A nanobody against a PIN domain protein from Catellatospora

A protein surface that mixes aliphatic side chains, carboxylates and exposed backbone poses a problem of balance. A partner has to cover the nonpolar groups while compensating any polar group that it takes out of water. The site considered here, on a PIN domain-containing protein from Catellatospora, was of this kind, built from helices, strands and the loops between them.

Target sequence: MNIHVVLDSSALAAYARLDSLAVGELITVVAENGGTVGVPAPVFADTYRVVDGDERKRLTRLLTDDLYTLILPMLADDLLDVAELSLRLPLPLAHAVTQTRRHGASLATFEPGTVRADLDDYDVLSLN

Starting nanobody: EVQLVESGGGLVQAGGSLRLSCVASGIDIKYHYLAWYRQPPGNERDWVATIIGRNTMYADSVKGRFTVSRDNAKNTLYLQMNSLEPEDTATYYCWDLQNDIWGQGTLVTVSS

All structures and outcomes described here were predictions, with no measured affinities behind them. Residues are numbered sequentially along each chain, without an antibody numbering scheme.

In the starting model, the binder's Tyr33 in CDR1, with Trp95 and Leu97 in CDR3, covered a helical patch formed by target Leu26, Val29 and Val30. CDR2 reached from target His4 across the strand residues Ser106 and Leu125 to an acidic stretch running from Asp120 to Asp123, which CDR1 also touched. Each trial altered the best design so far and was compared with it.

Trial 1 made G53M in CDR2, where the glycine only grazed target Ser106 and Tyr122. The variant ranked far worse, and no reliable binding pose emerged. There may have been no room for a side chain, or the loop may have needed a backbone conformation peculiar to glycine.

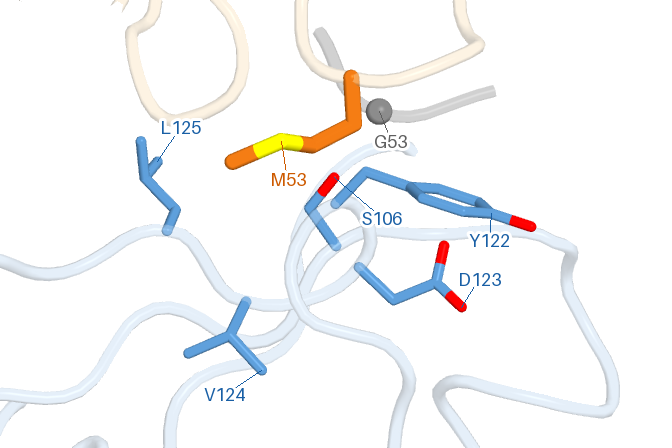
G53M, with the old residue in gray, the new side chain in orange and target residues, including Ser106 and Tyr122, in blue. Each close-up shows one of several predicted models, with close polar atoms joined by dashes; the discussion ignores those that don't recur across predictions.

Trial 2 introduced N55I in CDR2. The asparagine had rested against target His4 and hydrogen-bonded to the backbone of Gly104. The mutation was predicted to destabilize the complex severely. The binder could not be placed with confidence, perhaps because an isoleucine side chain has nothing to offer a polar backbone group.

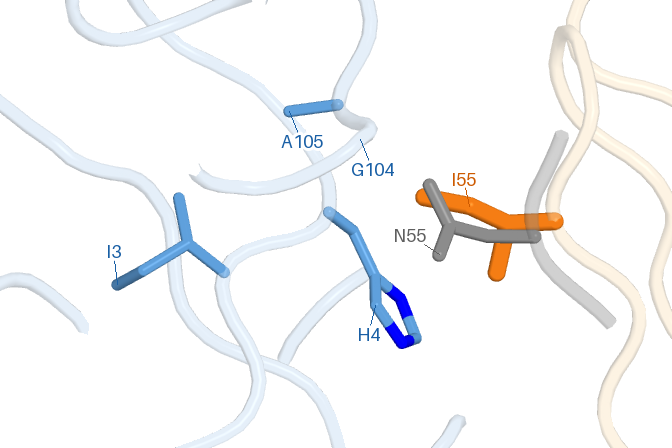
N55I beside target His4, Gly104 and Ala105.

Trial 3 combined T50P and G53Y in CDR2. Thr50 had hydrogen-bonded to target Asn33, while Gly53 lay just within reach of target Ser106 and Tyr122. The pair underperformed badly in silico and gave no dependable pose. Loss of the hydroxyl, backbone strain from proline and crowding by tyrosine were all plausible causes, but could not be separated.

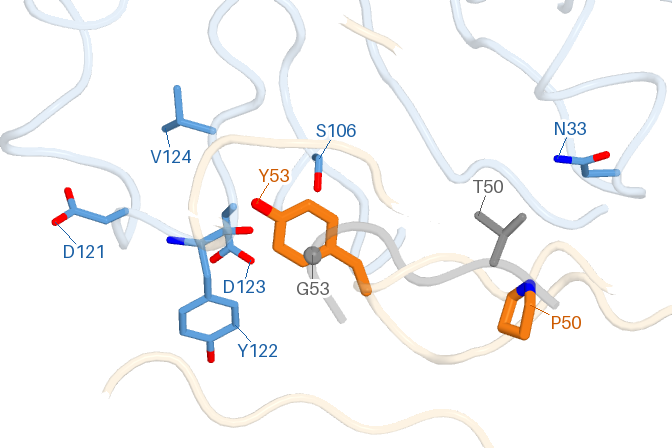
T50P and G53Y superimposed on the earlier design's pose, with target Asn33, Ser106 and Tyr122.

In trial 4, I52Y replaced the CDR2 isoleucine that lay against target Ser106 and Leu125. The modelled interaction got much weaker, and its geometry became uncertain. A long, rigid phenol probably fitted poorly where a compact aliphatic group had been.

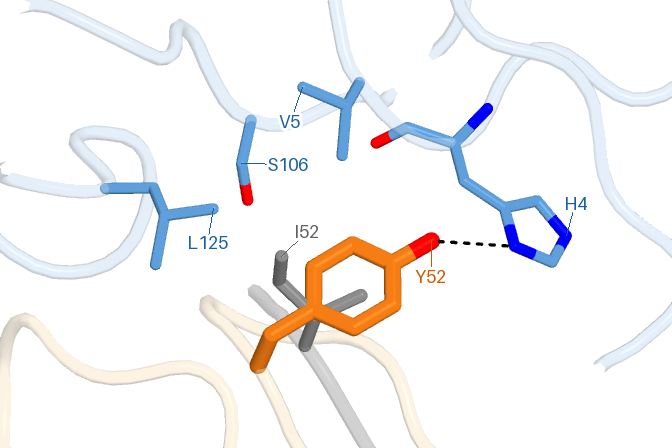
I52Y among target His4, Val5, Ser106 and Leu125.

Trial 5 paired Y31V in CDR1 with I52V in CDR2. Tyr31 had leaned on target Asp121 and hydrogen-bonded to it, and Ile52 had covered target Ser106 and Leu125. This design ranked better, and both mutations were carried forward. Val31 lay against target Ser126 and formed a backbone-to-backbone hydrogen bond with it, while Val52 kept the contact with Leu125. The smaller side chains may have let CDR1 settle against the target strand, although neither could be credited alone. The gain came even though binder Asp100 now lay near the like charge of target Glu25.

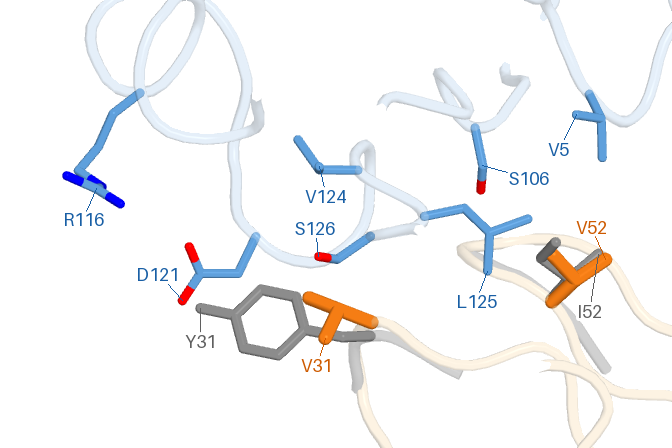
Y31V and I52V with target Ser106, Asp121, Leu125 and Ser126.

Trial 6 made V31Y together with M57F in CDR2. Val31 had held the backbone bond to target Ser126, and Met57 had touched target His4 and Asn33. The combination was predicted to diminish binding greatly. Tyr31 lost the Ser126 bond and only brushed target Asp121 and Leu125. Phe57 met target Asn2 and His4, while binder Asn55 lost its packing against His4. Either ring could have disturbed the fit.

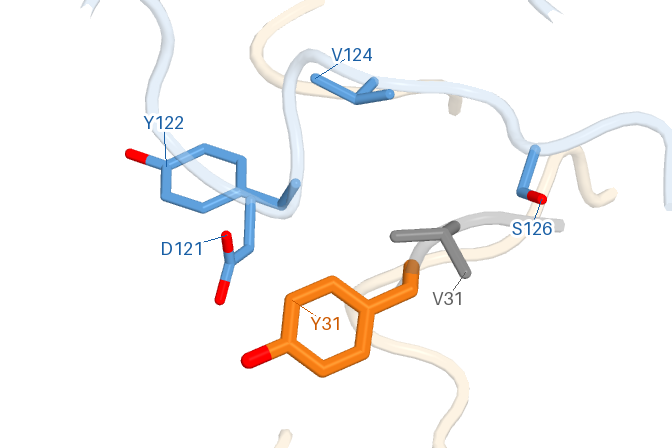
V31Y near target Asp121, Tyr122, Val124 and Ser126.

Trial 7 joined Y33S in CDR1 to Q98E in CDR3. Tyr33 had covered target Leu26, Val29 and Val30 and hydrogen-bonded to target Asn33. Gln98 had bonded to the backbone of target Ser126 and touched Leu127. The variant ranked far worse, with no trustworthy pose. Serine probably left the helical patch uncovered, and glutamate lacked the amide's hydrogen-bond donor, so either change might have been responsible.

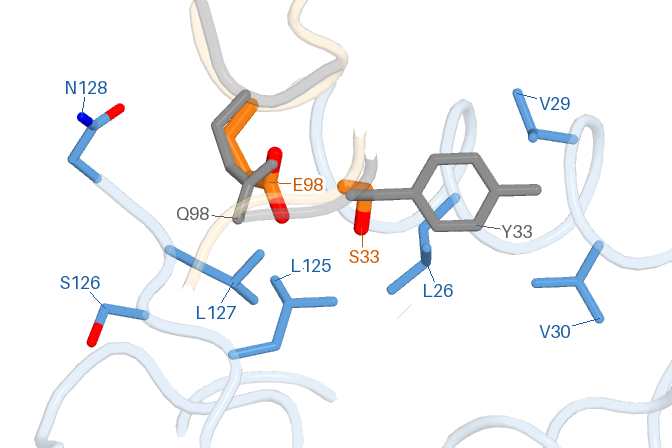
Y33S and Q98E with target Leu26, Val29, Val30, Ser126 and Leu127.

Trial 8 comprised Y33W and R54W. Tyr33 had sat on the helical patch, while Arg54 in CDR2 had formed salt bridges with target Asp120 and Asp123 and lain against Tyr122. A large destabilization was predicted, and the binder's position was left unresolved. Tryptophan could not replace the arginine's charge, and an indole may also have been too broad for position 33.

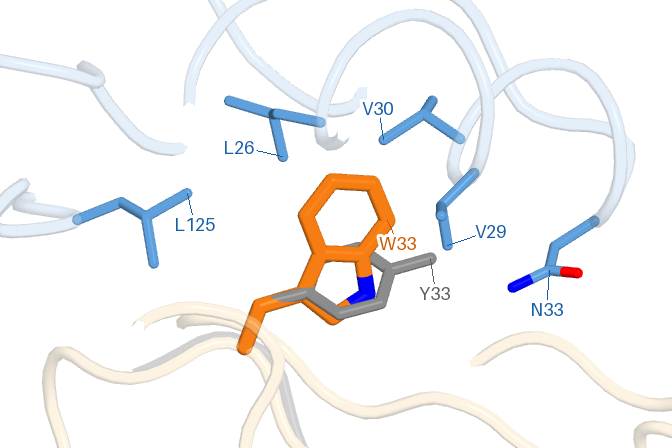
Y33W overlaid on the earlier design's pose, with target Leu26, Val29, Val30, Asn33 and Leu125.

Trial 9 introduced Y33R and Q98S, replacing the ring on the helical patch and the amide bonded to target Ser126. The design underperformed by a wide margin in silico, and no convincing complex was obtained. A charged guanidinium group would be a poor partner for leucine and valine, though the shorter side chain at position 98 may have contributed.

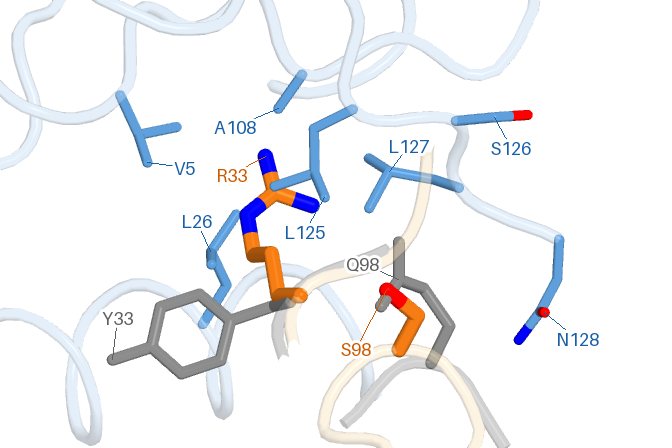
Y33R and Q98S placed on the earlier design's pose, near target Leu26, Leu125, Ser126 and Leu127.

Trial 10 made N55D, at the asparagine that contacted target His4 and the Gly104 backbone. Predicted binding fell sharply, leaving no well-defined pose. Since aspartate has nearly the shape of asparagine, the likely cause was the added charge or the missing hydrogen-bond donor.

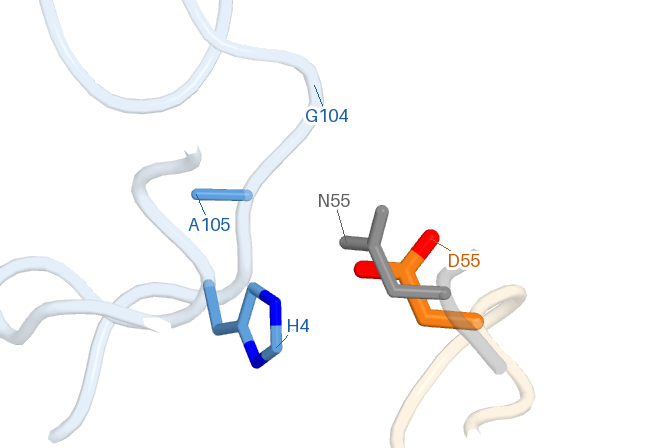
N55D beside target His4, Gly104 and Ala105.

Trial 11 combined V52F and R54E. Val52 had touched target Leu125, and Arg54 had paired with target Asp120 and Asp123. The modelled interaction got far weaker, and no contacts could be assigned reliably. Glutamate would be expected to repel the aspartates, and phenylalanine may have crowded the strand surface.

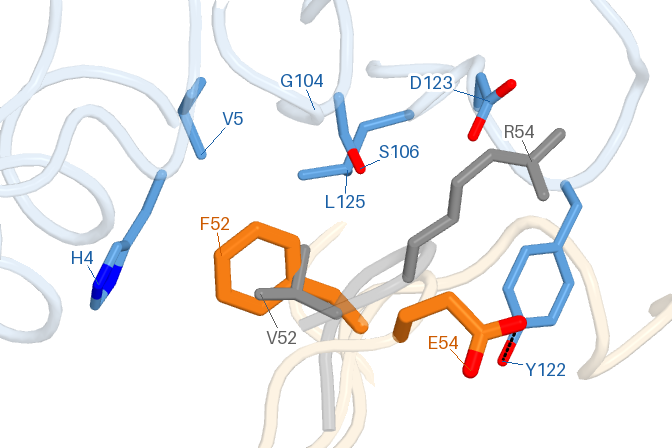
V52F and R54E with target His4, Ser106, Tyr122, Asp123 and Leu125.

In trial 12, R54S alone replaced the arginine that bridged those aspartates and rested on target Tyr122. It ranked far worse, and the binder found no settled position. Serine brought neither bulk nor negative charge, which suggested that losing the arginine's own interactions was costly enough.

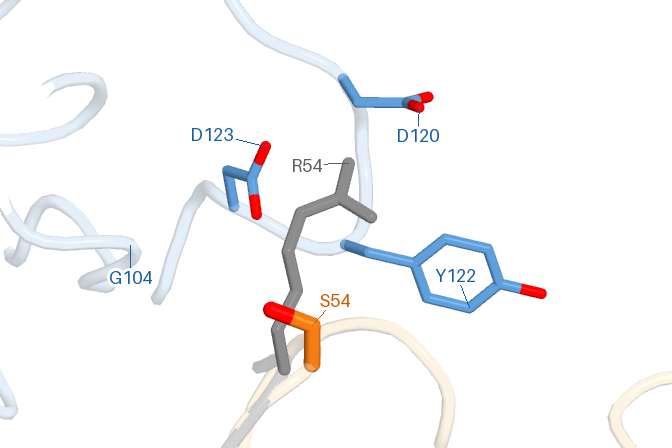
R54S near target Gly104, Asp120, Tyr122 and Asp123.

Trial 13 made K30I in CDR1. The lysine had formed a salt bridge with target Asp121 and lain against both that residue and Tyr122. The mutation was predicted to boost binding greatly and was kept. Ile30 packed against the same residues, without the salt bridge. An exposed ion pair often yields little once desolvation and lost flexibility are paid for, and a stiffer nonpolar side chain may have supplied the packing more cheaply.

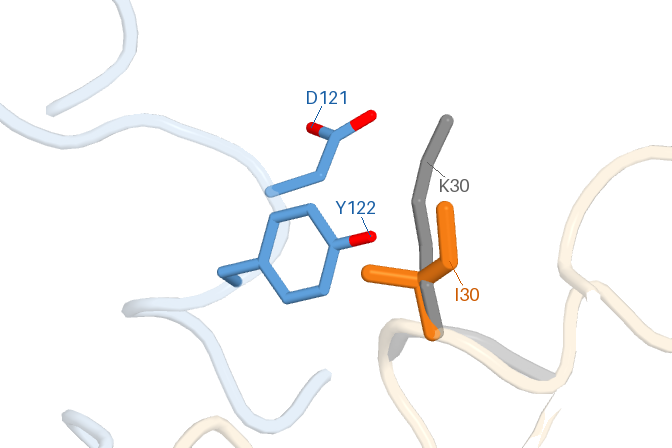
K30I against target Asp121 and Tyr122.

Trial 14 paired D28E in CDR1 with V52Y. Asp28 had lain near the like charge of target Asp121, and Val52 against target Leu125. The variant ranked far worse than the best design so far. Glu28 made no lasting contact, while Tyr52 hydrogen-bonded to target His4 and touched His4, Val5, Ser106 and Leu125. However, binder Asn55 lost its hold on His4 and Gly104, and binder Leu97 left target Val29. The ring seemed to gain its contacts at the expense of others, consistent with the earlier result for I52Y, though a cost from D28E could not be excluded.

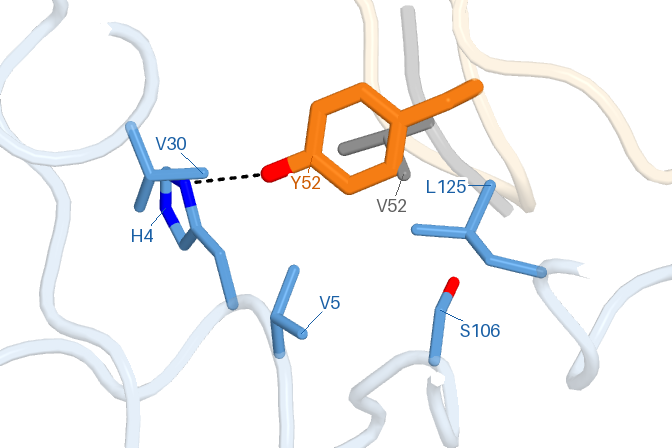
V52Y among target His4, Val5, Val30, Ser106 and Leu125.

Trial 15 applied N55D to the design now carrying Ile30, in which the asparagine still contacted target His4 and Gly104. The complex was again predicted to be much less stable. This time a pose was available, in which Asp55 touched His4 and hydrogen-bonded to it but had lost the bond to the Gly104 backbone. This supported the inference that the amide donated a hydrogen bond there, which neither aspartate nor isoleucine could do.

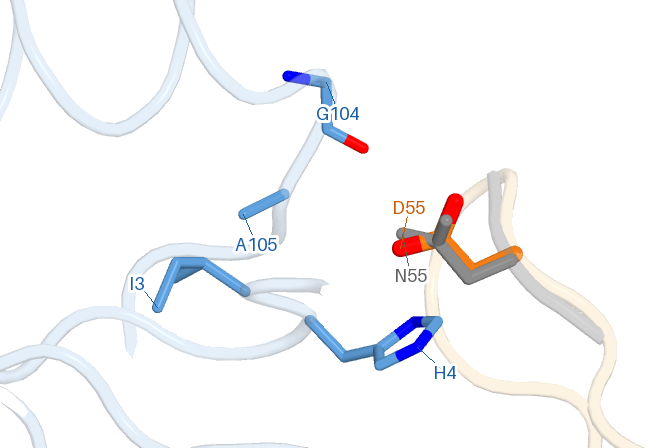
N55D with target Ile3, His4, Gly104 and Ala105.

Trial 16 made Q98S on its own, at the CDR3 glutamine bonded to the backbone of target Ser126. The variant underperformed in silico. Ser98 kept that bond and touched target Leu127, but binder Val52 lost contact with target Leu125. The local contacts did not explain the decline, although a shorter side chain may have shifted the binder in reaching the same partner.

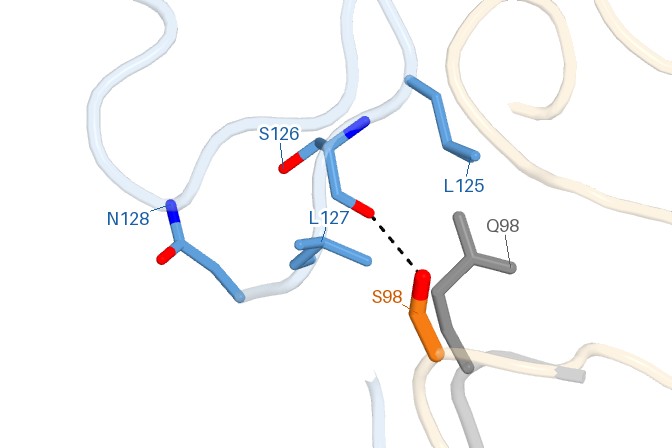
Q98S alongside target Leu125, Ser126, Leu127 and Asn128.

In trial 17, V31L lengthened a residue that touched target Asp121, Val124 and Ser126 and shared a backbone hydrogen bond with Ser126. Predicted binding was essentially unchanged, and valine was retained. Leucine reproduced the same contacts, suggesting that either aliphatic side chain allowed the backbones to meet.

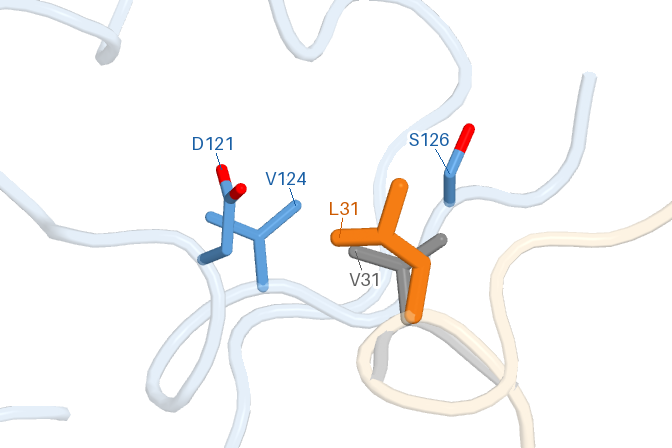
V31L with target Asp121, Val124 and Ser126.

Trial 18 introduced Y33P, at the tyrosine that covered the helical patch and bonded to target Asn33. The modelled interaction got much weaker, with no credible pose. Proline removed both the aromatic surface and a backbone NH, so it may have altered the binder's local structure as well as its packing.

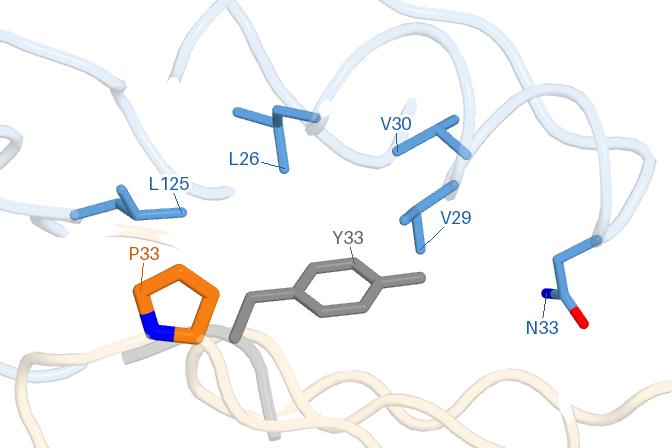
Y33P facing target Leu26, Val29, Val30 and Asn33.

Trial 19 introduced Y33F at the same tyrosine, with its ring on target Leu26, Val29 and Val30 and its hydrogen bond to target Asn33. The mutation was predicted to stabilize the complex and was kept. Phe33 gave up the hydrogen bond, preserved the helical contacts and also reached target Leu125. The ring was probably what mattered, while the hydroxyl may have cost more to bury than its bond returned.

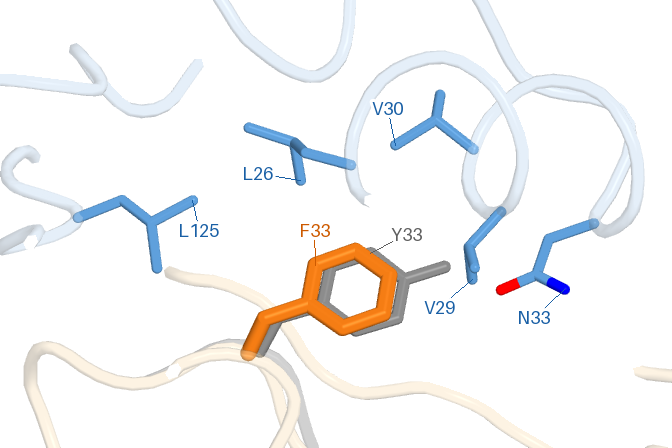
Y33F facing target Leu26, Val29, Val30, Asn33 and Leu125.

The best design overall carried K30I, Y31V, Y33F and I52V. It ranked far better than the starting nanobody, and its interface was predicted with confidence.

Final sequence: EVQLVESGGGLVQAGGSLRLSCVASGIDIIVHFLAWYRQPPGNERDWVATIVGRNTMYADSVKGRFTVSRDNAKNTLYLQMNSLEPEDTATYYCWDLQNDIWGQGTLVTVSS

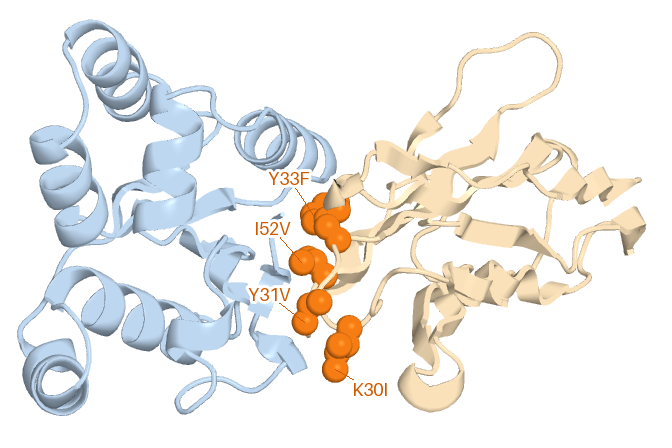
The whole final complex, with the target in pale blue, the binder in pale orange and the side chains that differ from the start as orange spheres.

The predictions favored a binder with closely fitted nonpolar side chains. Phenylalanine at position 33, accompanied by the unvaried Trp95 and Leu97, suited the target helix bearing Leu26, Val29 and Val30. A compact aliphatic residue at position 52 suited target Leu125. In CDR1, isoleucine was preferred to lysine at position 30, against target Asp121 and Tyr122, and either valine or leucine at position 31 accommodated the backbone bond to target Ser126.

Among the polar positions, the predictions favored arginine at 54 for target Asp120 and Asp123, a neutral asparagine at 55 for the Gly104 backbone, and glutamine over serine at 98. Binder Trp47, Thr50 and Met57 surrounded target Asn33, though their separate contributions were not tested. The changes to avoid, on this computed evidence, were aromatic rings at 52, bulky replacements for Gly53, loss of the charge at 54 or the amide at 55, and loss of the six-membered aromatic side chain at 33. A salt bridge or hydrogen bond did not by itself show what a residue was worth, since those of Lys30 and Tyr33 were given up with predicted gains, whereas every variant that replaced Arg54 or Asn55 ranked far worse.